Q: What surface does this antibody Fv cover?

A: It covers a patch on a GNAT family acetyltransferase from Pseudomonadota, made up of one face of a helix, the neighboring strands and nearby loops. All structures and binding outcomes here are predicted, and none is measured.

Q: The target sequence is MRVADHCLAVADLWVMSDDDDHAVAFMGLTDNSIDSLFVSPAHAGKGIGRQLVEHARSLAGPLMVDVNEQNLPAVGFYGRLGFRVTGQSERDNDGRPHPLLHMAMV

The starting design is VH: EVQLVESGGGLVQPGGSLRLSCAASGFTLSNYYMHWVRQAPGKGLEWVARIDPYDGDTRYADSVKGRFTISADTSKNTAYLQMNSLRAEDTAVYYCAKQISSSTSRFLDVWGQGTLVTVSS VL: DIQMTQSPSSLSASVGDRVTITCRASQDISEYALNFLAWYQQKPGKAPKLLIYWASLLKSGVPSRFSGSGSGTDFTLTISSLQPEDFATYYCQQGYSDSLTFGQGTKVEIK

Co-folded model of the target and the binder:
């Protein structure tokens, strides 16, 4: 699988493709902050998310991510990759009253 | 700016009833779980009940289940604790408290000053 | 219900001492790499004040001499250099269950 960089107005987008150039996962990265991570459901559970995060770490160093507190599976995913909670906001990025957990490697 | 003010405490006989109020200001009540926590004289903190004021979902400690009812009136930004069949062991300072969120962060970041309930013959 | 046991029940220490309070849960209260534990400070005649949540995250405005650690069933609150204003009772609380429970408290007295 390959990772390709697609530069966006607000974030860099990395894409993991299969051998036929079909996108199976996406990651948005600004500096060392993961803005988004999506893995195609057909490819879930194959370590693809881990590979994208490890690729991002190789490029940007220790990473950060904000995860909605309601998304416990995502919190668990990042926790297994060595992220730890370092802060918490009162609202998500849209201003709703659902706090974001600020997580960082190390 | 964020404030909780309890009221309605007082002296009541065993078997009696009392209704506590918790007036919230500086935030919208329906956005946060609300809790009652009590403290008997010289004792520790005991969780009593919580409510999601958005949909009215409730939980109670076993020691009060069936006797106490937590409720909320979002139009008045106020939570309540209806206490029935009161016993001497219900004597405590009753605090209302705001949870950090309406979900996973089950920690109480804002507390009122408390209202004393004394159950005595 | 998840029972929370604190140790010691009380202690006396001098200004400047390092103070350690422990809290043990009757079951694992860590999940999703989160530690569902908070610490509160309560001074006489006052409501409790949240100090630490998620076991180690300091609430805004709490002095940096307070720190929390631990995971699973065993948690620790540390005051690195005790100050006169730290005379209080400290409570741990689990938030893993929707039915919250508190430890019995640890009274800290300054010599």
């Amino acid at each position: 699988m390959r990772v390709a960089d697609h530069c966006l107005a607000v974030a860099d987008l990395w894409v993991m493709s299969d051998d036929d150039d079909h996108a199976v996962a996406f990651m948005g990265l600004t500096d060392n902050s993961i803005d988004s991570l999506f893995v195609s459901p057909a490819h879930a559970g194959k370590g693809i998310g881990r590979q994208l995060v490890e690729h991002a770490r190789s490029l940007a160093g220790p990473l950060m991510v904000d995860v909605n507190e309601q998304n416990l599976p995502a919190v668990g995913f990042y926790g297994r990759l060595g992220f730890r909670v370092t802060g918490q906001s009162e609202r998500d990025n849209d201003g709703r009253p659902h706090p974001l957990l600020h997580m960082a490697m190390v | 700016e964020v404030q909780l003010v309890e009221s309605g405490g007082g002296l009541v006989q065993p078997g009696g009833s009392l209704r506590l109020s918790c007036a919230a200001s500086g935030f919208t009540l329906s956005n946060y779980y609300m809790h009652w926590v009590r403290q008997a004289p010289g004792k520790g903190l005991e969780w009593v009940a919580r409510i999601d004021p958005y949909d009215g979902d409730t939980r109670y400690a076993d020691s009060v289940k069936g006797r106490f009812t937590i409720s909320a009136d979002t139009s008045k930004n106020t939570a309540y604790l209806q206490m029935n069949s009161l016993r001497a062991e219900d004597t405590a300072v009753y605090y209302c408290a705001k949870q950090i969120s309406s979900s996973t962060s089950r920690f109480l970041d804002v507390w009122g000053q408390g209202t004393l309930v004394t159950v005595s013959s | 219900d998840i029972q929370m046991t604190q140790s010691p029940s009380s202690l006396s220490a001098s200004v400047g001492d390092r103070v350690t309070i422990t809290c043990r849960a009757s079951q694992d209260i860590s999940e999703y790499a989160l530690n569902f534990l908070a610490w509160y400070q309560q001074k006489p005649g006052k409501a409790p004040k949240l100090l630490i949540y998620w076991a180690s995250l300091l609430k805004s405005g709490v002095p940096s001499r307070f720190s929390g650690s631990g995971s699973g069933t065993d948690f620790t609150l540390t005051i690195s250099s005790l100050q006169p204003e730290d005379f209080a009772t400290y409570y741990c609380q689990q938030g893993y269950s929707d039915s919250l429970t508190f430890g019995q408290g640890t009274k800290v007295e300054i010599k």

How are residues labelled?

A: H: and L: mark the antibody's heavy and light chains, each numbered sequentially. Residues without a prefix belong to the target.

Q: What does L:leucine 34 to methionine do?

A: L:Leu34, in CDR-L1, rests against the target's Val75 and Leu101. With methionine, predicted affinity is much lower, and no reliable binding arrangement emerges. This hydrophobic spot may prefer a compact, branched side chain to a longer, flexible one.

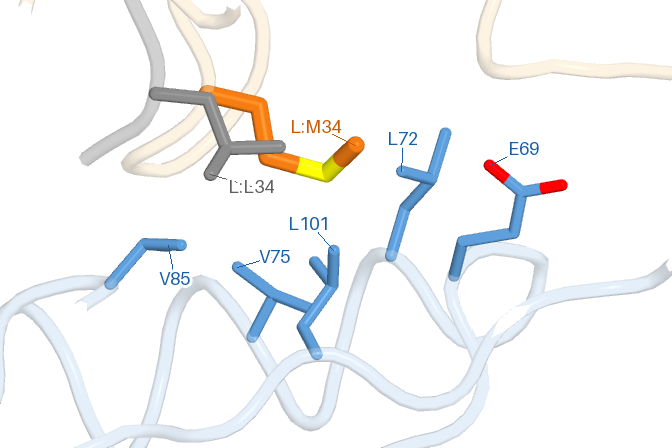
L:leucine 34 to methionine near Val75 and Leu101, with the old side chain gray, the new one orange and target residues blue. These views use one predicted model apiece and draw its polar contacts as dashes; the discussion ignores those that don't recur across predictions.

Q: And L:alanine 33 to leucine?

A: L:Ala33 lies against Gly79 on the target helix. The mutant scores far below the starting design and cannot be placed with confidence. Glycine lets a partner approach the backbone closely, probably leaving too little room for leucine.

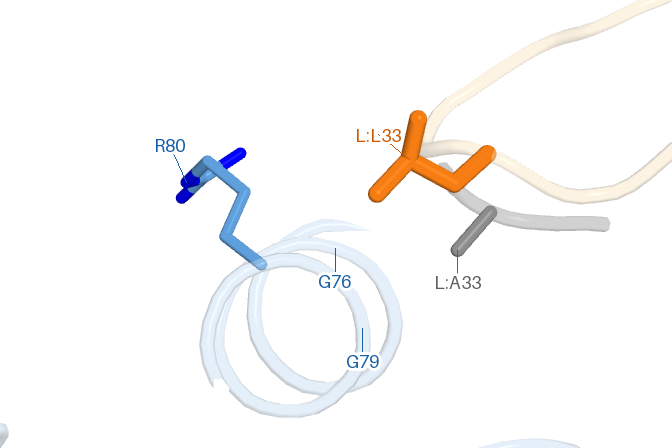
L:alanine 33 to leucine, with Gly76, Gly79 and Arg80.

Q: What about H:asparagine 31 to serine together with H:serine 105 to tyrosine?

A: H:Asn31, in CDR-H1, touches Pro97. H:Ser105, in CDR-H3, hydrogen-bonds to Glu69 and Gln88, and its backbone also bonds to Glu69. The pair is predicted to diminish binding sharply, leaving no dependable model of the complex. Tyrosine may crowd that polar site, but this step cannot separate the mutations.

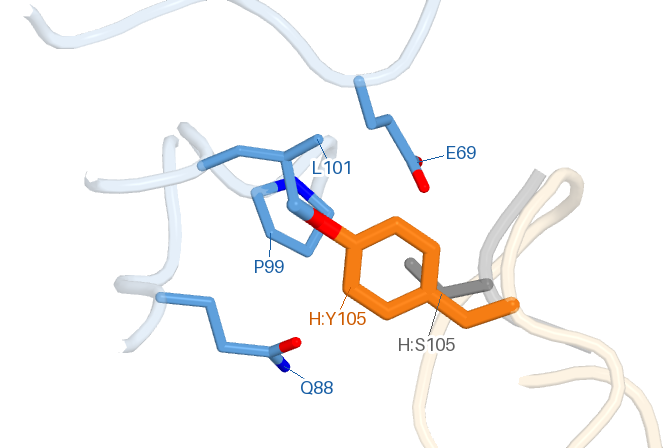
H:serine 105 to tyrosine, with Glu69, Gln88, Pro99 and Leu101.

Q: How do H:tyrosine 54 to glutamate and H:threonine 104 to tyrosine fare together?

A: H:Tyr54, in CDR-H2, has no consistent target contact, while H:Thr104 touches Glu69 and hydrogen-bonds to its backbone. Predicted affinity is higher, so this design becomes the current lead.

H:Glu54 also makes no lasting contact. H:Tyr104 bonds to Glu69 through its own backbone and lies against Gln70 and Leu72. Elsewhere, H:Ser103 gains Gln70 and L:Leu57 gains Val85, while L:Ala33 leaves Gly79. The ring's broader coverage is a plausible explanation, though neither mutation is tested alone.

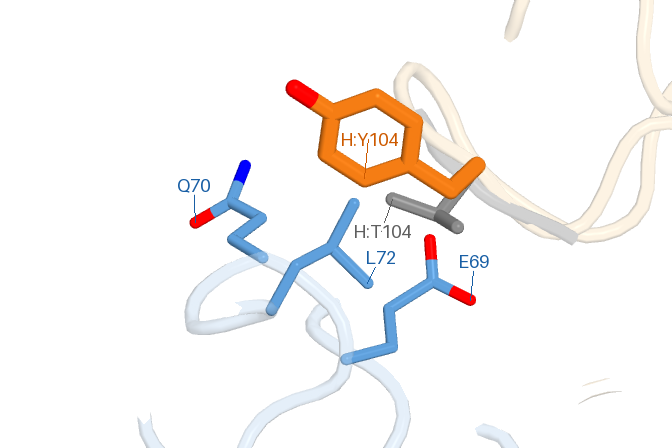
H:threonine 104 to tyrosine, with Glu69, Gln70 and Leu72.

Q: On that lead, what comes of H:asparagine 31 to arginine with L:leucine 34 to glycine?

A: The original residues contact Pro97 and the Val75–Leu101 patch, respectively. The predicted effect is strongly negative, and the antibody finds no convincing position. Glycine removes a hydrophobic side chain and arginine adds bulk and charge, so either could be responsible.

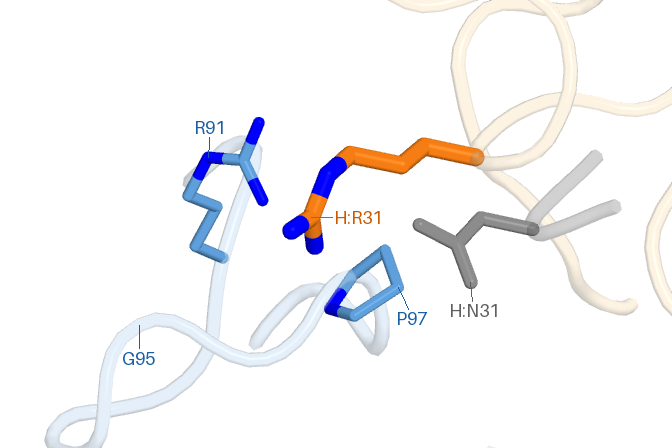
H:asparagine 31 to arginine, with Arg91, Gly95 and Pro97.

Q: What about H:serine 105 to arginine?

A: This replaces the serine that bonds to Glu69 and Gln88. The result is a far poorer predicted binder, with no trustworthy placement. Arginine could in principle pair with glutamate, but it is probably too long for this site.

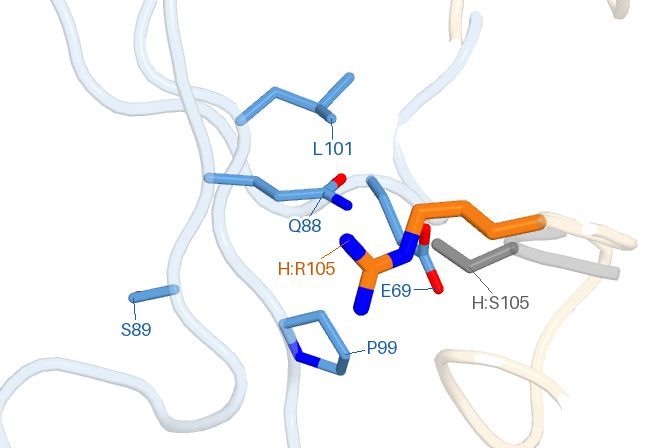
H:serine 105 to arginine, with Glu69, Gln88, Pro99 and Leu101.

Q: And H:asparagine 31 to glycine?

A: The asparagine sits against Pro97, and without it the design scores below the current lead. Glycine makes no sustained target contact, although L:Ala33 returns to Gly79. The contact with the proline seems to be worth keeping.

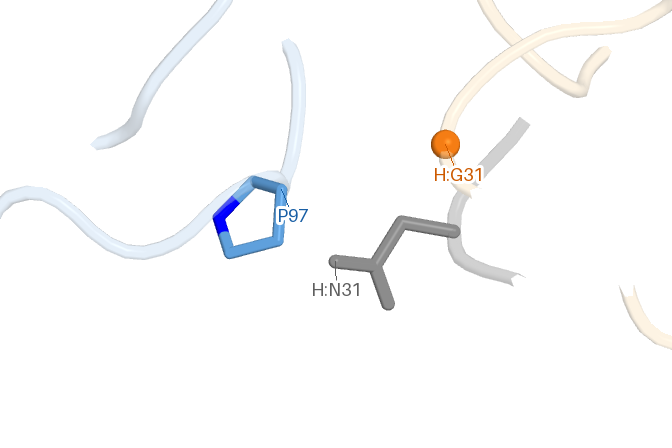
H:asparagine 31 to glycine, with Pro97.

Q: What happens with H:serine 101 to tryptophan?

A: H:Ser101 hydrogen-bonds to Glu69 and touches Pro99. Predicted affinity is lower after the mutation. Tryptophan bonds to Gln88 and lies against Gln88, Glu90 and Pro99, but the Glu69 bond is gone. L:Tyr53 loses Gln88, L:Trp54 loses Leu101, H:Asp109 is no longer near Glu90, and L:Ala33 regains Gly79. The large ring apparently unsettles more than its added contacts repay.

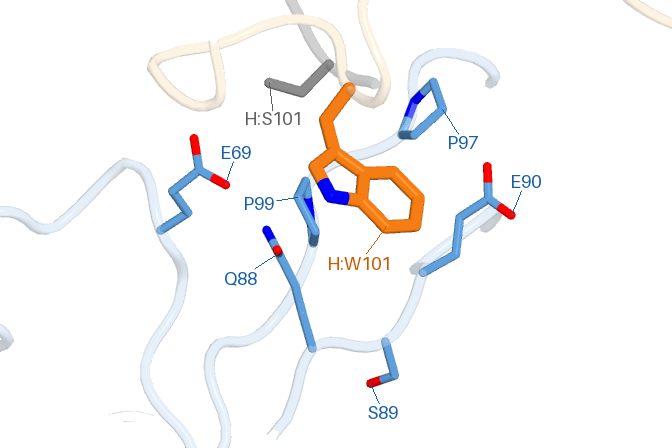
H:serine 101 to tryptophan, with Glu69, Gln88, Glu90 and Pro99.

Q: How does H:serine 105 to glycine compare?

A: Here the hydroxyl serving Glu69 and Gln88 is removed, which is predicted to diminish binding greatly. Only the backbone bond to Glu69 remains at this position. H:Ser103 also loses Gln70, and the salt bridge between L:Lys59 and Glu90 breaks. Taken with the larger replacements, this suggests the site needs both small size and a hydrogen-bonding group.

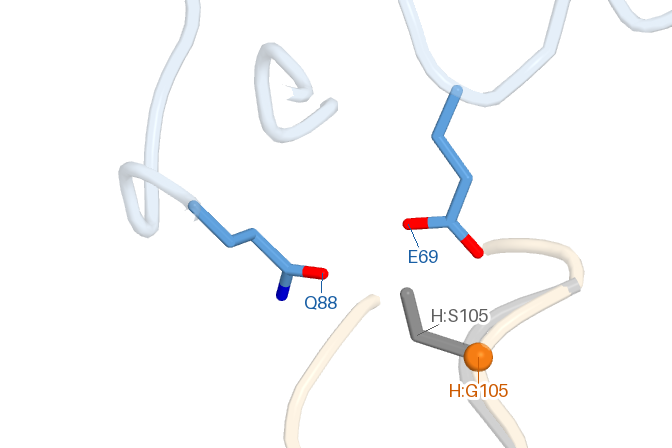
H:serine 105 to glycine, with Glu69 and Gln88.

Q: What does L:tyrosine 32 to serine do?

A: L:Tyr32 covers Leu72 and Gly76 on the helix. The serine version scores far below the current lead, and its position on the target is uncertain. A flat ring can lie across the surface that glycine leaves open, which serine presumably cannot cover.

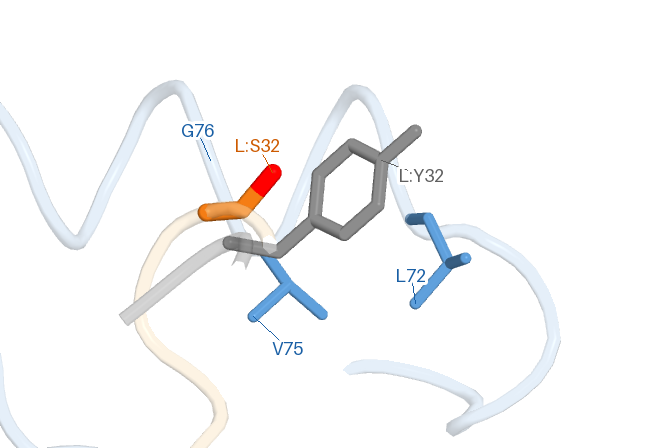
L:tyrosine 32 to serine, with Leu72, Val75 and Gly76.

Q: What about L:leucine 34 to tyrosine with L:tryptophan 54 to phenylalanine?

A: L:Leu34 contacts Val75 and Leu101, while L:Trp54, in CDR-L2, touches Leu101 and hydrogen-bonds to Gln88. Together the mutations make a much poorer predicted binder, without a credible bound arrangement. Tyrosine may overfill the leucine's space, and phenylalanine lacks tryptophan's hydrogen-bond donor, but their effects cannot be told apart.

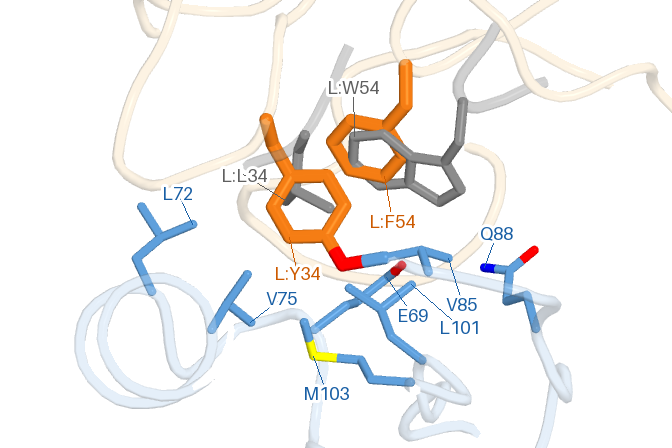
L:leucine 34 to tyrosine and L:tryptophan 54 to phenylalanine, with Val75, Gln88 and Leu101.

Q: And H:serine 101 to arginine?

A: The serine bonds to Glu69 beside Pro99. The predicted effect of replacing it is heavily negative, and no well-defined complex forms. As with tryptophan, size is the likely obstacle, despite the acidic residues nearby.

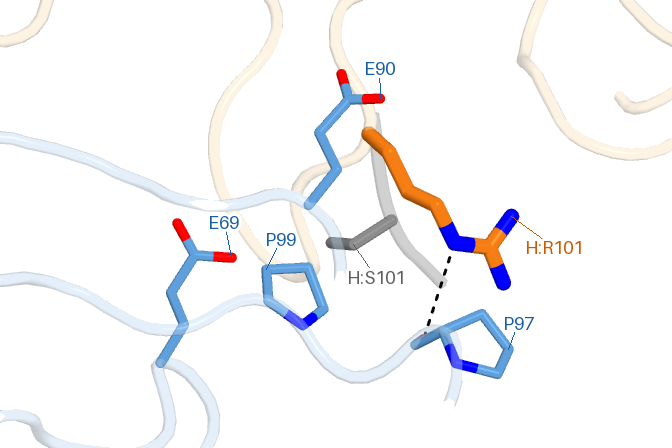
H:serine 101 to arginine, with Glu69, Glu90, Pro97 and Pro99.

Q: What comes of L:tyrosine 53 to valine?

A: L:Tyr53 is a framework residue that leans on Gln88. Valine is predicted to boost binding, and the mutation joins the current lead. It only grazes Gln88, and H:Ser103 loses its contact with Gln70. The contacts do not explain the gain, though a smaller residue might ease crowding.

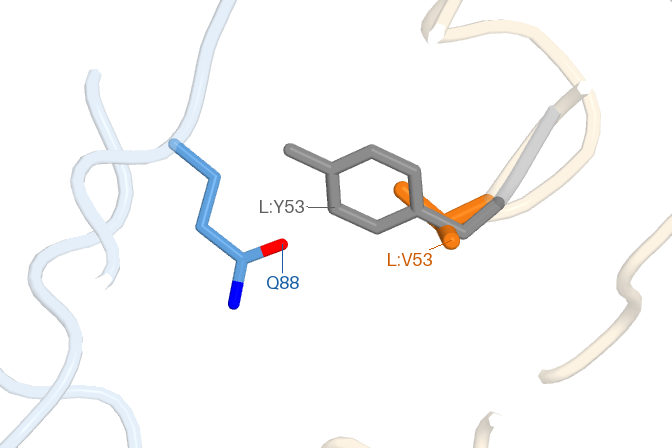
L:tyrosine 53 to valine, with Gln88.

Q: How does H:aspartate 109 to asparagine fare?

A: H:Asp109, in CDR-H3, sits close to Glu90, and both are negatively charged. The mutant scores above the current lead and takes its place. Asparagine hydrogen-bonds to Glu90, so a neutral amide of similar size likely turns repulsion into attraction.

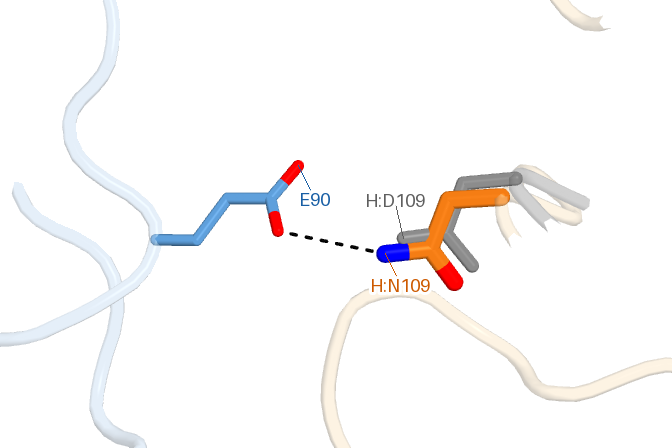
H:aspartate 109 to asparagine, with Glu90.

Q: And H:isoleucine 100 to leucine?

A: H:Ile100 rests against Glu90. With leucine, predicted affinity is lower, so isoleucine stays. Leucine touches both Glu90 and Pro99, L:Ala33 regains Gly79 and L:Trp54 regains its Gln88 bond, while L:Leu57 loses Val85. These shifts give no clear reason for the decline.

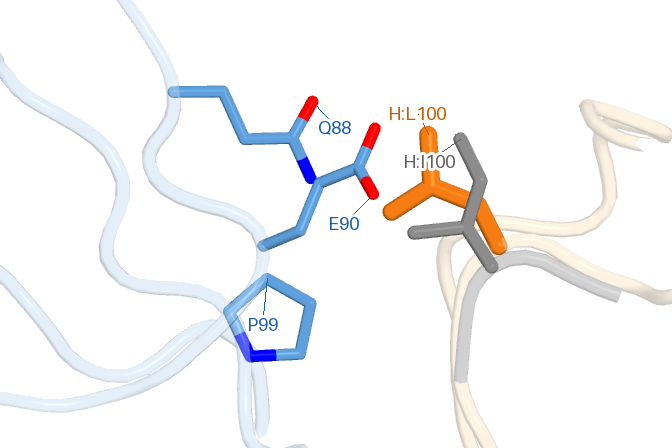
H:isoleucine 100 to leucine, with Gln88, Glu90 and Pro99.

Q: Which design is best overall?

A: It is the one carrying H:tyrosine 54 to glutamate, H:threonine 104 to tyrosine, L:tyrosine 53 to valine and H:aspartate 109 to asparagine. It is a far better predicted binder than the starting design, although confidence in its interface is only moderate.

Its sequence is VH: EVQLVESGGGLVQPGGSLRLSCAASGFTLSNYYMHWVRQAPGKGLEWVARIDPEDGDTRYADSVKGRFTISADTSKNTAYLQMNSLRAEDTAVYYCAKQISSSYSRFLNVWGQGTLVTVSS VL: DIQMTQSPSSLSASVGDRVTITCRASQDISEYALNFLAWYQQKPGKAPKLLIVWASLLKSGVPSRFSGSGSGTDFTLTISSLQPEDFATYYCQQGYSDSLTFGQGTKVEIK

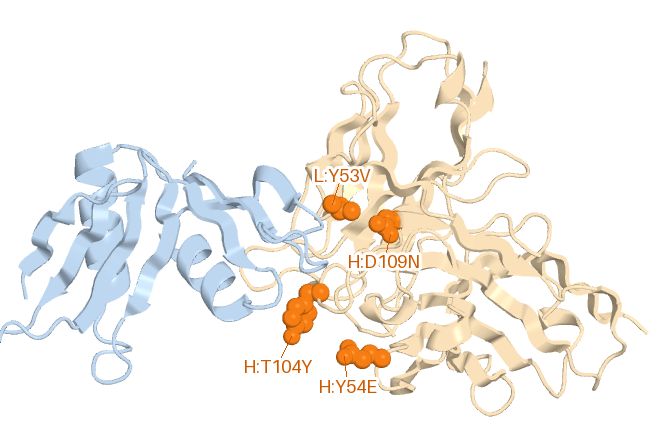
The final complex, with the target pale blue, the binder pale orange and side chains that differ from the start as orange spheres.

Q: What does this target want from a binder?

A: The predictions favor small hydroxyl side chains around Glu69. H:Ser101, H:Ser103 and H:Ser105 all bond to it, and H:Ser105 also reaches Gln88. Near Glu90, they favor the neutral donor H:Asn109, alongside the L:Lys59 salt bridge and H:Ile100.

On the helix and strands, they favor closely fitted side chains: an aromatic ring at L:Tyr32, a small residue at L:Ala33 and leucine at L:Leu34. H:Tyr104 covers Gln70 and Leu72, though it is only tested alongside H:Glu54. L:Trp54 lies on Leu101, L:Leu57 spans Val85 to Gly87, and H:Asn31 and H:Tyr32 meet Pro97. Valine is preferred to tyrosine at L:53.

The predictions argue against bulk at H:101, H:105 or L:33, replacing L:Leu34, stripping the side chains from H:Asn31, H:Ser105 or L:Tyr32, and placing a negative charge beside Glu90.